The target is a DUF6908 domain-containing protein from Halobacteria, and the sequence used may represent just one domain of it. Its site consists mostly of β-strands, where acidic side chains lie among histidines, arginines and nonpolar groups. The binder is a nanobody, with residues numbered sequentially along each chain rather than by an antibody scheme.

Target sequence: MEAIKEILASLGIESIEEMTVNESYTIEVYGYEDLTIEKIGPSRVSVAHHYVQRGDLMSDPEIVFHIDNGEWRPVRYTQHPGIHQHNPAGVDVEDFVTQWCENIREQGFVDAAKEMSEGC

Starting nanobody: QVQLVESGGGLVQAGGSLRLSCAASGSIGSIKNMGWYRQAPGKERELVAAILSSGRALYADSVKGRFTISRDNAKNTVYLQMNSLKPEDTAVYYCNFESYEFYGDYVGDDTYWGKGTPVTVSS

Folding the sequences together gives this model.
């Protein structure tokens, strides 16, 4: 989650409580599908890549997190086609989340967020 | 109950323009995306355009540069401006909304479809 927290901090968001429901940020990096971070409900944040394929809107992935006291618990995981996991107590995807955060940083999404906040 | 109501379809000559509208009646939760699909006779329904909660618009390749999707969040309304229409754009156009639905700790998706508005483009 550190990469997502760094992105939000670059945008002036230090905690999810600072966001209103439906507040969202899209980070663009050339060569990769856009990354969207959205507050979708009280203590709920969605992090997703979206794209269009074969006449449909796709998520690859979307993860919904429940945030308690700054701790981000993945509770829903969606990866089209055909993968969907949901458990309010937590889905078992921590290794994937760790790797995904590293990829987000390596692909340049953190640096891109910093450039957005500077108003380039 | 949420109902989606399309308007703006009709008959138009090739090269012409139409503007489709779709408004939601009732209370929708956190809207994930709004969009337009179309289905020509004997073909599968296909995405035409979608607009995400962020305002990002996504288009099918066949309509890029000719169609523009937009949304009015205050009215829960999505629009499709269709320019430079071709006979192959002839179809029934359906609006689609997706939203998050919360039941306690459960996070689900709700999907809403309009009944469709026919568009005919004559040569």
């Amino acid at each position: 989650m550190e990469a997502i927290k760094e992105i939000l901090a670059s945008l002036g968001i230090e905690s999810i409580e600072e966001m209103t429901v439906n507040e969202s940020y899209t980070i663009e990096v050339y060569g990769y599908e856009d990354l969207t971070i959205e507050k979708i409900g009280p203590s709920r944040v969605s992090v997703a890549h979206h794209y269009v394929q074969r006449g449909d809107l796709m998520s690859d992935p979307e993860i919904v997190f429940h945030i308690d006291n700054g701790e981000w618990r993945p509770v829903r995981y969606t990866q089209h086609p055909g993968i969907h996991q949901h458990n309010p107590a937590g889905v078992d995807v921590e290794d994937f989340v760790t790797q995904w955060c590293e990829n987000i940083r390596e692909q340049g999404f953190v640096d891109a967020a910093k450039e957005m906040s500077e108003g380039c | 109950q949420v109902q989606l109501v399309e308007s703006g379809g009709g008959l138009v000559q090739a090269g012409g323009s139409l503007r489709l509208s779709c408004a939601a009646s009732g209370s929708i939760g956190s809207i994930k995306n709004m969009g337009w699909y179309r289905q020509a006779p004997g073909k599968e329904r296909e995405l035409v355009a979608a607009i995400l909660s962020s305002g990002r618009a996504l288009y099918a390749d066949s309509v890029k540069g000719r169609f523009t999707i937009s949304r009015d969040n205050a009215k829960n309304t999505v629009y499709l401006q269709m320019n430079s229409l071709k006979p192959e754009d002839t179809a029934v156009y359906y609006c689609n909304f997706e939203s998050y639905e919360f039941y306690g700790d459960y996070v689900g998706d709700d999907t809403y479809w309009g009944k469709g508005t026919p568009v005919t483009v004559s040569s």

All structures here are computed, and the effect of each change is inferred from a modelled interface rather than measured.

At the start, the binder's CDR1 loop meets target Asn22 and Leu57, CDR2 lies along Thr26, Asp34 and His50, and CDR3 stretches from Ile40 to His86. Binder framework residues Tyr37 and Leu47 hold the target's turn around Gly55 and Asp56. Each variant is made from, and compared with, the best design so far, called the working design.

## Variant 1: N33H, R56Q

With N33H in CDR1 and R56Q in CDR2, predicted binding is stronger. Binder His33 rests on target Leu57, as the asparagine did. Gln56 gives up the arginine's salt bridges to target Glu33 and Asp34 and its hydrogen bond to the His50 backbone, while binder Leu58 gains contact with His50. These contacts do not readily explain the gain, and neither change is tested alone. Both enter the working design.

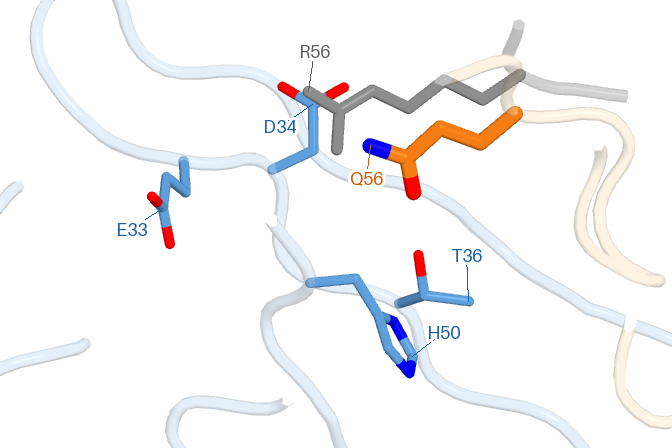
R56Q beside target Glu33, Asp34, Thr36 and His50, with the old side chain gray, the new one orange and target residues blue. Each close-up shows one of several predicted models, with close polar atoms joined by dashes; only those that persist from model to model count as bonds in the text.

## Variant 2: S54H, Y59R

The CDR2 pair S54H and Y59R is predicted to be deleterious, and the variant cannot be placed reliably. Binder Ser54 only grazes target Ser24, Thr26 and Thr36, as Tyr59 does target Val52. A histidine may crowd the strands, but the arginine could equally be responsible.

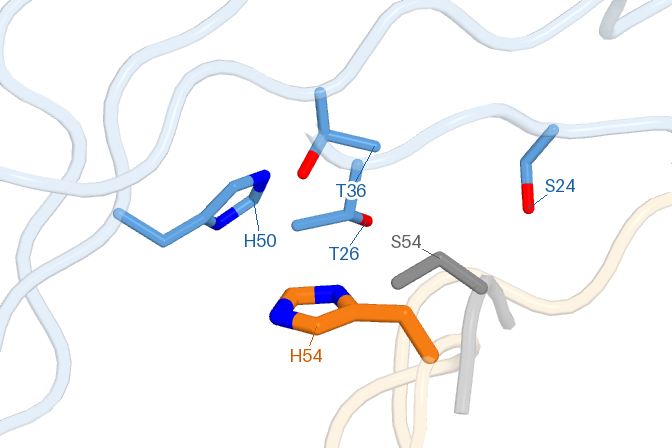
S54H near target Ser24, Thr26, Thr36 and His50.

## Variant 3: V107T, D109W

Predicted binding is weaker with V107T and D109W in CDR3, and the docking becomes uncertain. Binder Val107 lies against target Arg76 and hydrogen-bonds through its backbone to Arg76 and His86, while Asp109 forms a salt bridge with Arg76. Threonine could keep the backbone bonds, but tryptophan cannot replace the charge pair.

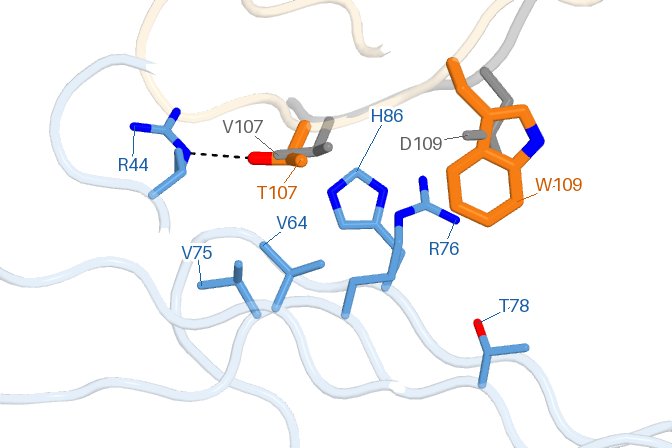
V107T and D109W around target Arg76 and His86.

## Variant 4: Q56P, G108Y

Together, Q56P in CDR2 and G108Y in CDR3 are predicted to be neutral. Both replace residues at the fringe of the interface. Binder Pro56 settles on target Thr26, Tyr108 reaches target His86, and binder Ser54 draws closer to target Ser24 and Tyr25. The extra contact brings no net benefit, so neither change is kept.

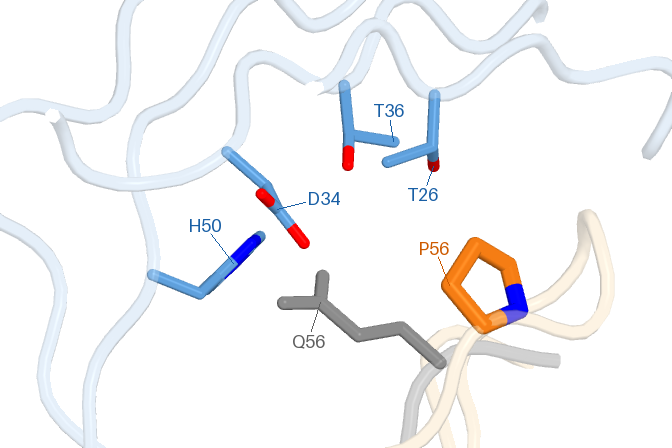
Q56P near target Thr26, Asp34, Thr36 and His50.

## Variant 5: Y100A, F102I, D105S

The CDR3 changes Y100A, F102I and D105S make predicted binding much weaker, leaving no dependable model of the complex. Binder Tyr100 covers target Ile40 and Arg76 and hydrogen-bonds to Glu62. Phe102 lies over target Ile40, Gly41 and Arg44, and Asp105 contacts Arg44 and Pro88. Removing both rings probably strips the cover from Ile40, though the individual costs are unknown.

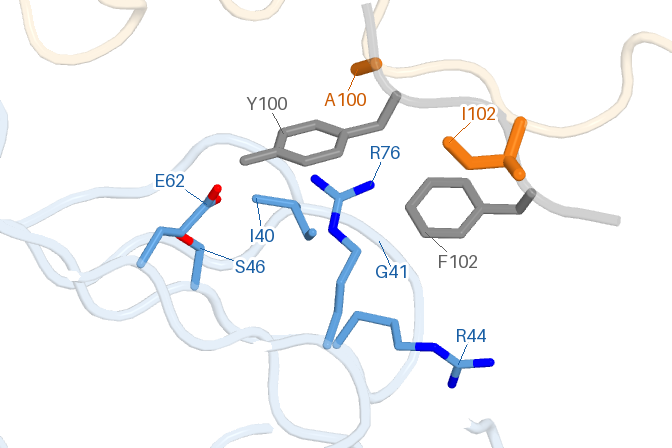
F102I and Y100A laid onto the earlier design's pose, near target Ile40, Gly41, Arg44 and Glu62.

## Variant 6: Y59F, Y106T

Predicted binding is essentially unchanged by Y59F in CDR2 and Y106T in CDR3. Binder residue 59 remains at the edge of target Val52, and Thr106 leans on target His86 as the tyrosine did. Neither tyrosine seems essential here, but the working design stays as it is.

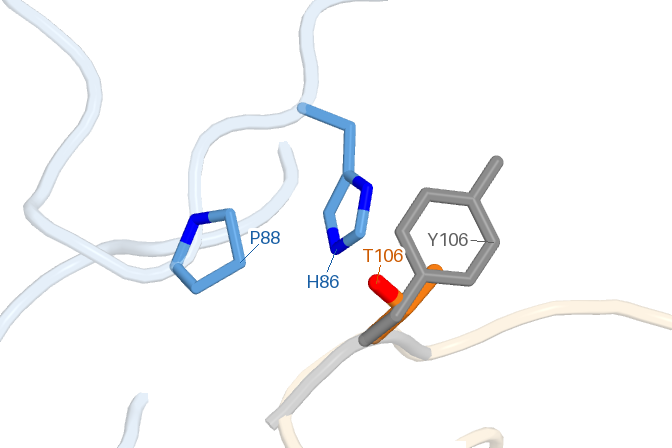
Y106T beside target His86 and Pro88.

## Variant 7: F102D, V107D

Introducing F102D and V107D into CDR3 is predicted to be strongly deleterious, and no convincing arrangement emerges. Binder Phe102 and Val107 normally lie against target Arg44 and Arg76, respectively, which might seem to invite acids. An arginine also offers a hydrocarbon stem and a flat face, however. The aspartates probably sacrifice that packing and are costly to strip of water.

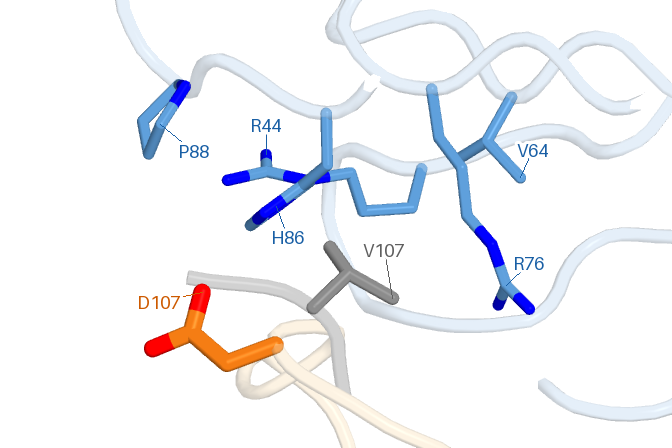
V107D among target Arg44, Val64, Arg76 and His86.

## Variant 8: Y59G, Y100D, Y106I

Combining Y59G in CDR2 with Y100D and Y106I in CDR3 gives far weaker predicted binding and an unresolved binding mode. Binder positions 59 and 106 tolerated substitution in variant 6, so suspicion falls on Asp100, which removes a ring from target Ile40 and would put negative charge near target Glu62. Glycine at 59 may also loosen the binder's backbone.

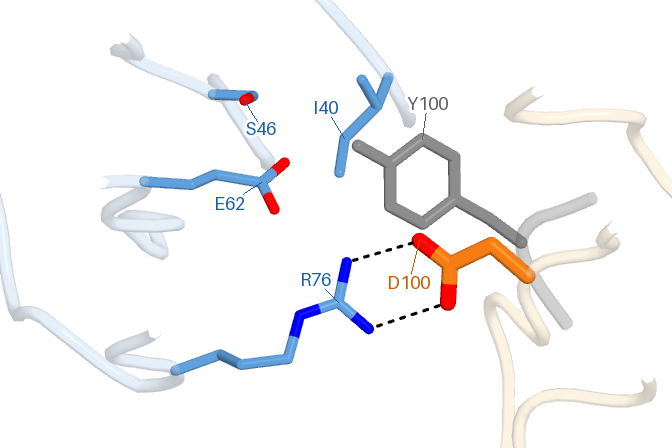
Y100D near target Ile40, Ser46, Glu62 and Arg76.

## Variant 9: L58Y

With L58Y alone, in CDR2, predicted binding is much stronger. The binder's leucine touched target His50 and Val52. Tyrosine spans target Asp34, Val52 and Leu57 and hydrogen-bonds to Asp34, so it appears well matched to a nonpolar patch with an acidic rim. Nearby, binder Leu52 gains contact with target Thr36, and Ser54 with target Ser24 and Tyr25. Tyr58 joins the working design.

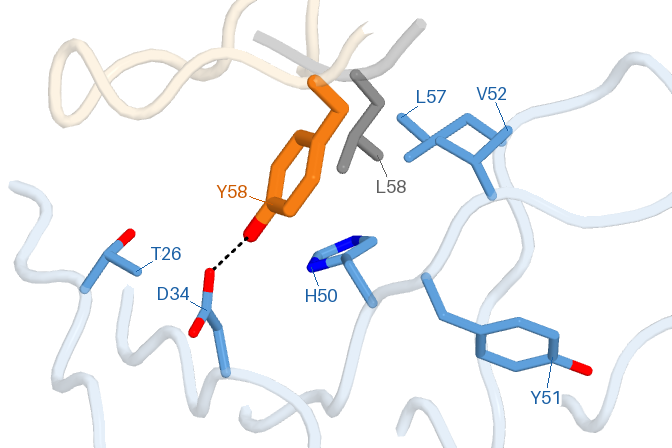
L58Y among target Asp34, His50, Val52 and Leu57.

## Variant 10: I31V, Y106F, G108F

The set of I31V in CDR1 with Y106F and G108F in CDR3 is predicted to be beneficial. Binder Val31 makes a backbone hydrogen bond to target Asn22, which the isoleucine only brushed. Phe106 keeps the tyrosine's contacts with target His86 and Pro88, and Phe108 adds a ring against His86 where glycine offered no side chain. The gain comes even though binder Ser30 loses its bond to the target Ile40 backbone and binder Asp109 approaches the like-charged target Glu62. All three changes are carried forward, with the credit undivided.

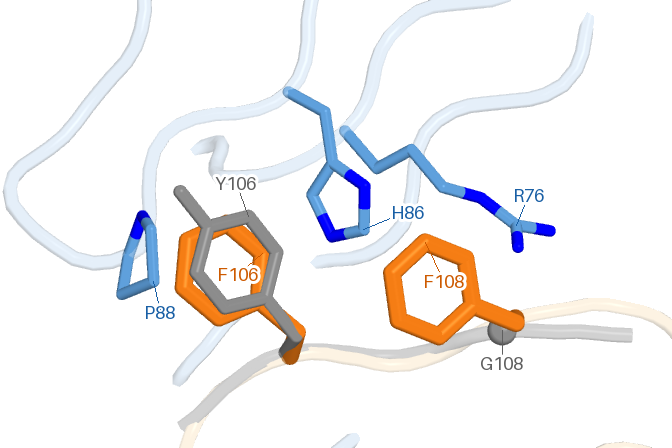
Y106F and G108F beside target Arg76, His86 and Pro88.

## Variant 11: Q56R, F106Y, F108G

Restoring three starting residues through Q56R, F106Y and F108G makes predicted binding weaker. Binder Gln56, which by now hydrogen-bonds to target Glu28, gives way to an arginine that forms salt bridges with Glu28 and Asp34. Tyr106 retains its contacts, but Gly108 leaves target His86, and binder Val31 and Ala50 lose their contacts with target Asn22 and Leu57. Exposed salt bridges compete with water and may be too weak to offset these losses.

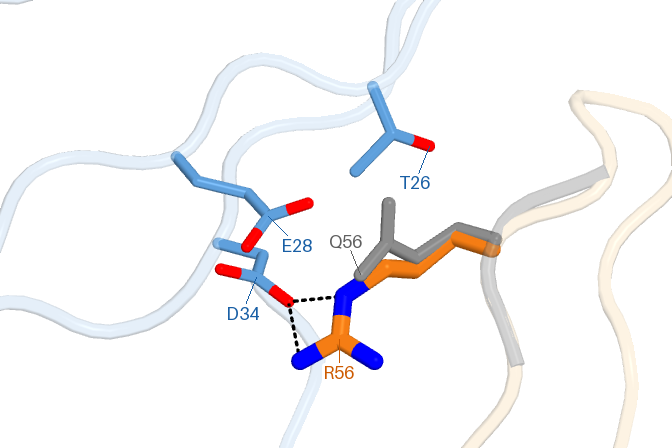
Q56R near target Thr26, Glu28 and Asp34.

## Variant 12: L52S, D105H, F106D

Predicted binding is far weaker after L52S in CDR2 and D105H and F106D in CDR3, and the nanobody has no well-defined position. Binder Leu52 normally rests on target Thr36 and His50, Asp105 meets Arg44 and Pro88, and Phe106 covers His86 and Pro88. The small polar replacements at 52 and 106 plausibly thin the packing in two regions at once.

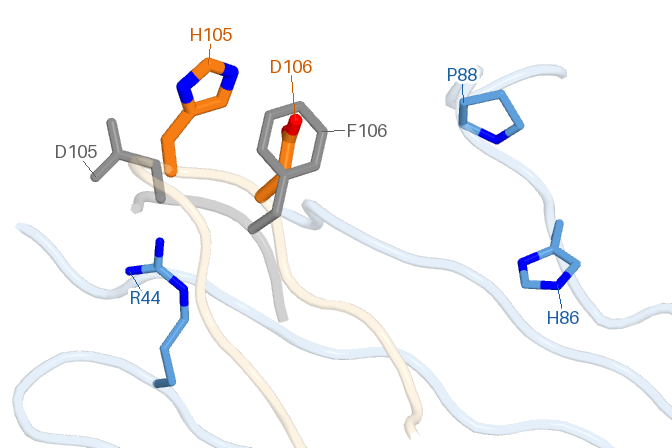
D105H and F106D near target Arg44, His86 and Pro88.

## Variant 13: A50L

The single CDR2 change A50L is predicted to be deleterious. Binder Leu50 touches target Leu57, as alanine did, but the framework lets go: binder Tyr37 loses its hydrogen bond to target Asp56, and Leu47 loses contact with target Val52 and its backbone bond to Gly55. The larger side chain seems to wedge the target's turn away.

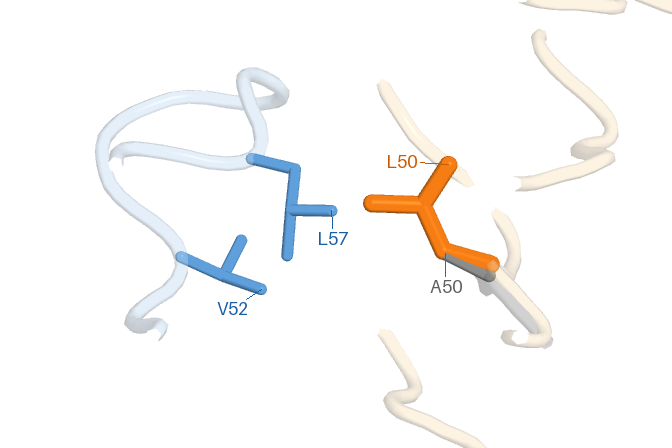
A50L beside target Val52 and Leu57.

## Variant 14: K32N

K32N, in CDR1, weakens predicted binding. It removes a positive charge close to target Arg76, but the asparagine only skims target Glu38, and binder Tyr58 slips off target His50. The lysine, which paired with target Glu62 in the starting design, may still complement the acidic surroundings, although the contacts leave the cause unclear.

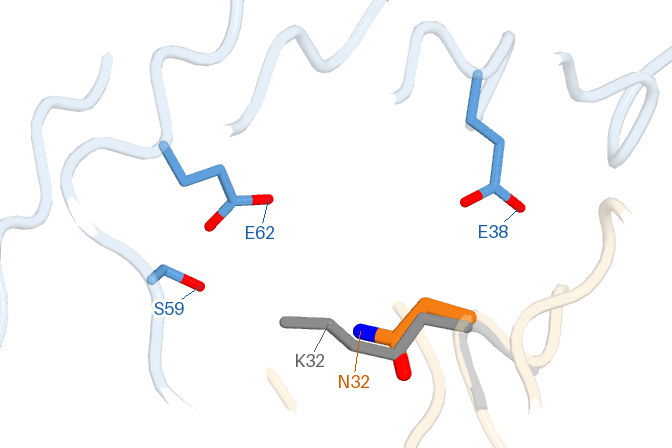
K32N near target Glu38, Ser59 and Glu62.

## Variant 15: V31T

Predicted binding is weaker with V31T in CDR1. Threonine resembles valine in shape and keeps the backbone hydrogen bond to target Asn22. The only contact lost is a remote one, between binder Ala50 and target Leu57, so there is no evident local explanation.

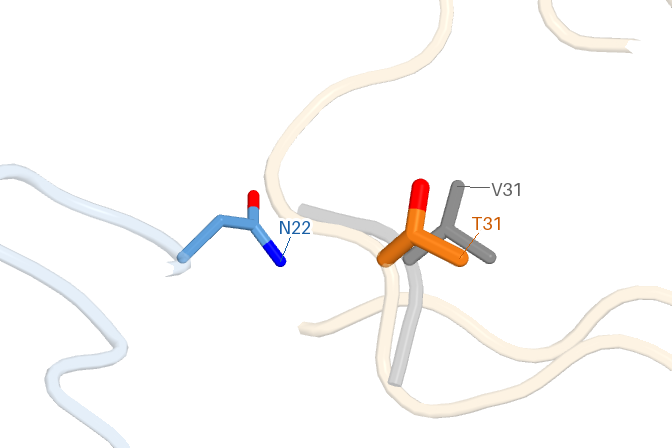
V31T beside target Asn22.

## Variant 16: S53A, S54Y, Y100K

S53A and S54Y in CDR2, with Y100K in CDR3, are predicted to be highly deleterious, and the modelled placement is unreliable. The changes remove hydroxyls that bind the target: binder Ser53 hydrogen-bonds to Ser24 and Glu38, Ser54 to Thr26, and Tyr100 to Ser46 and Glu62. A bulky residue at 54 may also crowd the strands, as suspected in variant 2.

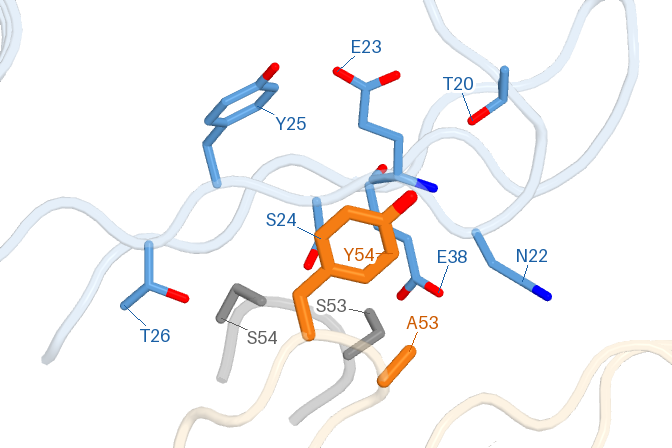
S54Y and S53A along target Ser24, Tyr25, Thr26 and Glu38.

## Variant 17: S30T, A50R, Y100W

With S30T, A50R and Y100W, one in each CDR, predicted binding is weaker. Binder Thr30 trades a hydrogen bond to target Asn22 for packing on Val21 and Asn22. Trp100 stays on target Ile40, reaches Val64, and hydrogen-bonds to Glu38 instead of Ser46 and Glu62. Arg50 touches target Leu57, but binder His33 loses that contact, and Leu47 again parts from target Val52 and Gly55. The resemblance to A50L suggests that bulk at 50 contributes.

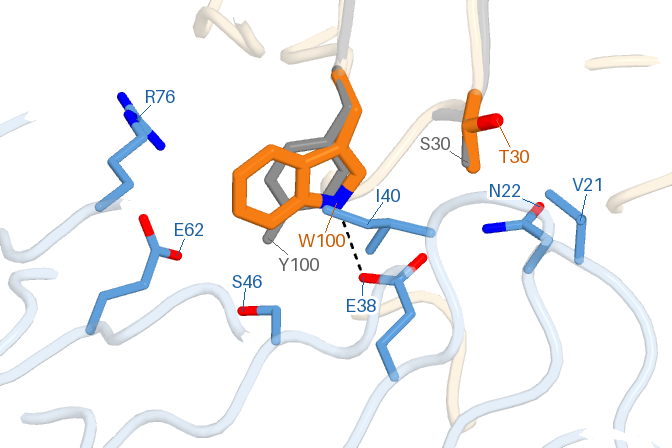
Y100W and S30T with target Val21, Asn22, Glu38, Ile40 and Glu62.

## Variant 18: F108R

On its own, F108R in CDR3 is predicted to be deleterious. The phenylalanine lay against target His86, whereas arginine makes only glancing contact with the like-charged target Arg76. Binder Ala50 and Tyr58 also lose contact with target Leu57 and His50, respectively. A ring seems to suit this position, though tyrosine brought no net gain alongside Q56P.

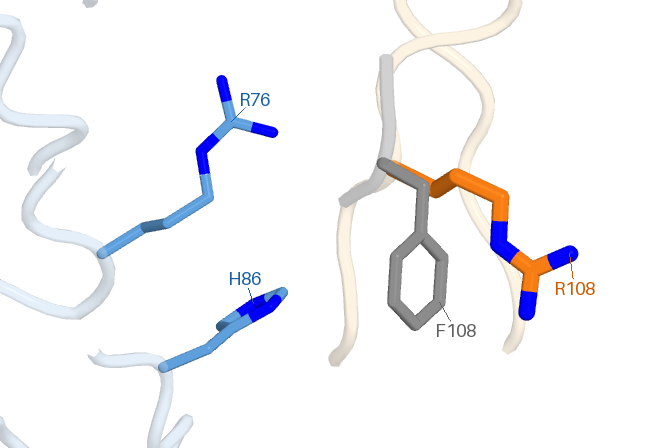
F108R near target Arg76 and His86.

## The resulting design

The best design is variant 10, which carries I31V, N33H, R56Q, L58Y, Y106F and G108F. Its interface is modelled with confidence, and its predicted binding is much stronger than that of the starting nanobody.

Final sequence: QVQLVESGGGLVQAGGSLRLSCAASGSIGSVKHMGWYRQAPGKERELVAAILSSGQAYYADSVKGRFTISRDNAKNTVYLQMNSLKPEDTAVYYCNFESYEFYGDFVFDDTYWGKGTPVTVSS

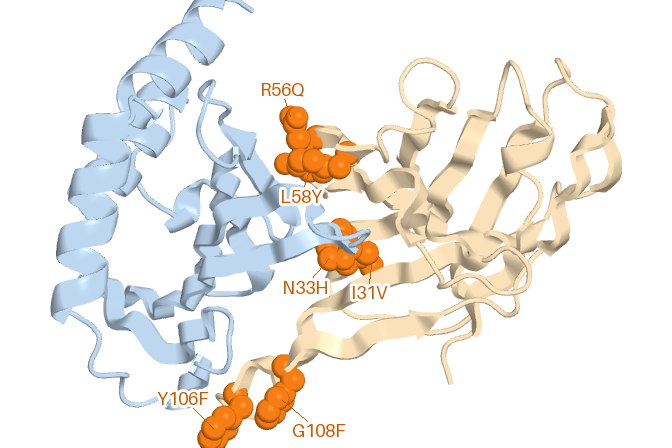
The whole final complex, with the target pale blue, the binder pale orange and side chains that differ from the start as orange spheres.

## What the target wants

The predictions favor aromatic cover over the target's strands. The clearest case is binder Tyr58, which combines packing on target His50, Val52 and Leu57 with a hydrogen bond to Asp34. Binder Phe108 is favored against target His86, while position 106 appears more tolerant. Evidence from combined changes also supports keeping binder Tyr100 and Phe102 over target Ile40, Leu52 on target His50, and Val107 and Asp109 at target Arg76.

Elsewhere, small residues are favored: binder Ala50 leaves room for the framework to hold the target's turn, and Ser53 and Ser54 offer hydroxyls to its polar strands. Binder Val31 and Lys32 are preferred to the alternatives tried, for less certain reasons. The predictions disfavor bulk at binder position 50 and probably 54, and charges in place of the CDR3 packing residues. Despite the target's many acids, both accepted or tested swaps between arginine and glutamine at binder position 56 favor the glutamine-bearing design, so additional salt bridges alone are a poor guide to predicted binding here.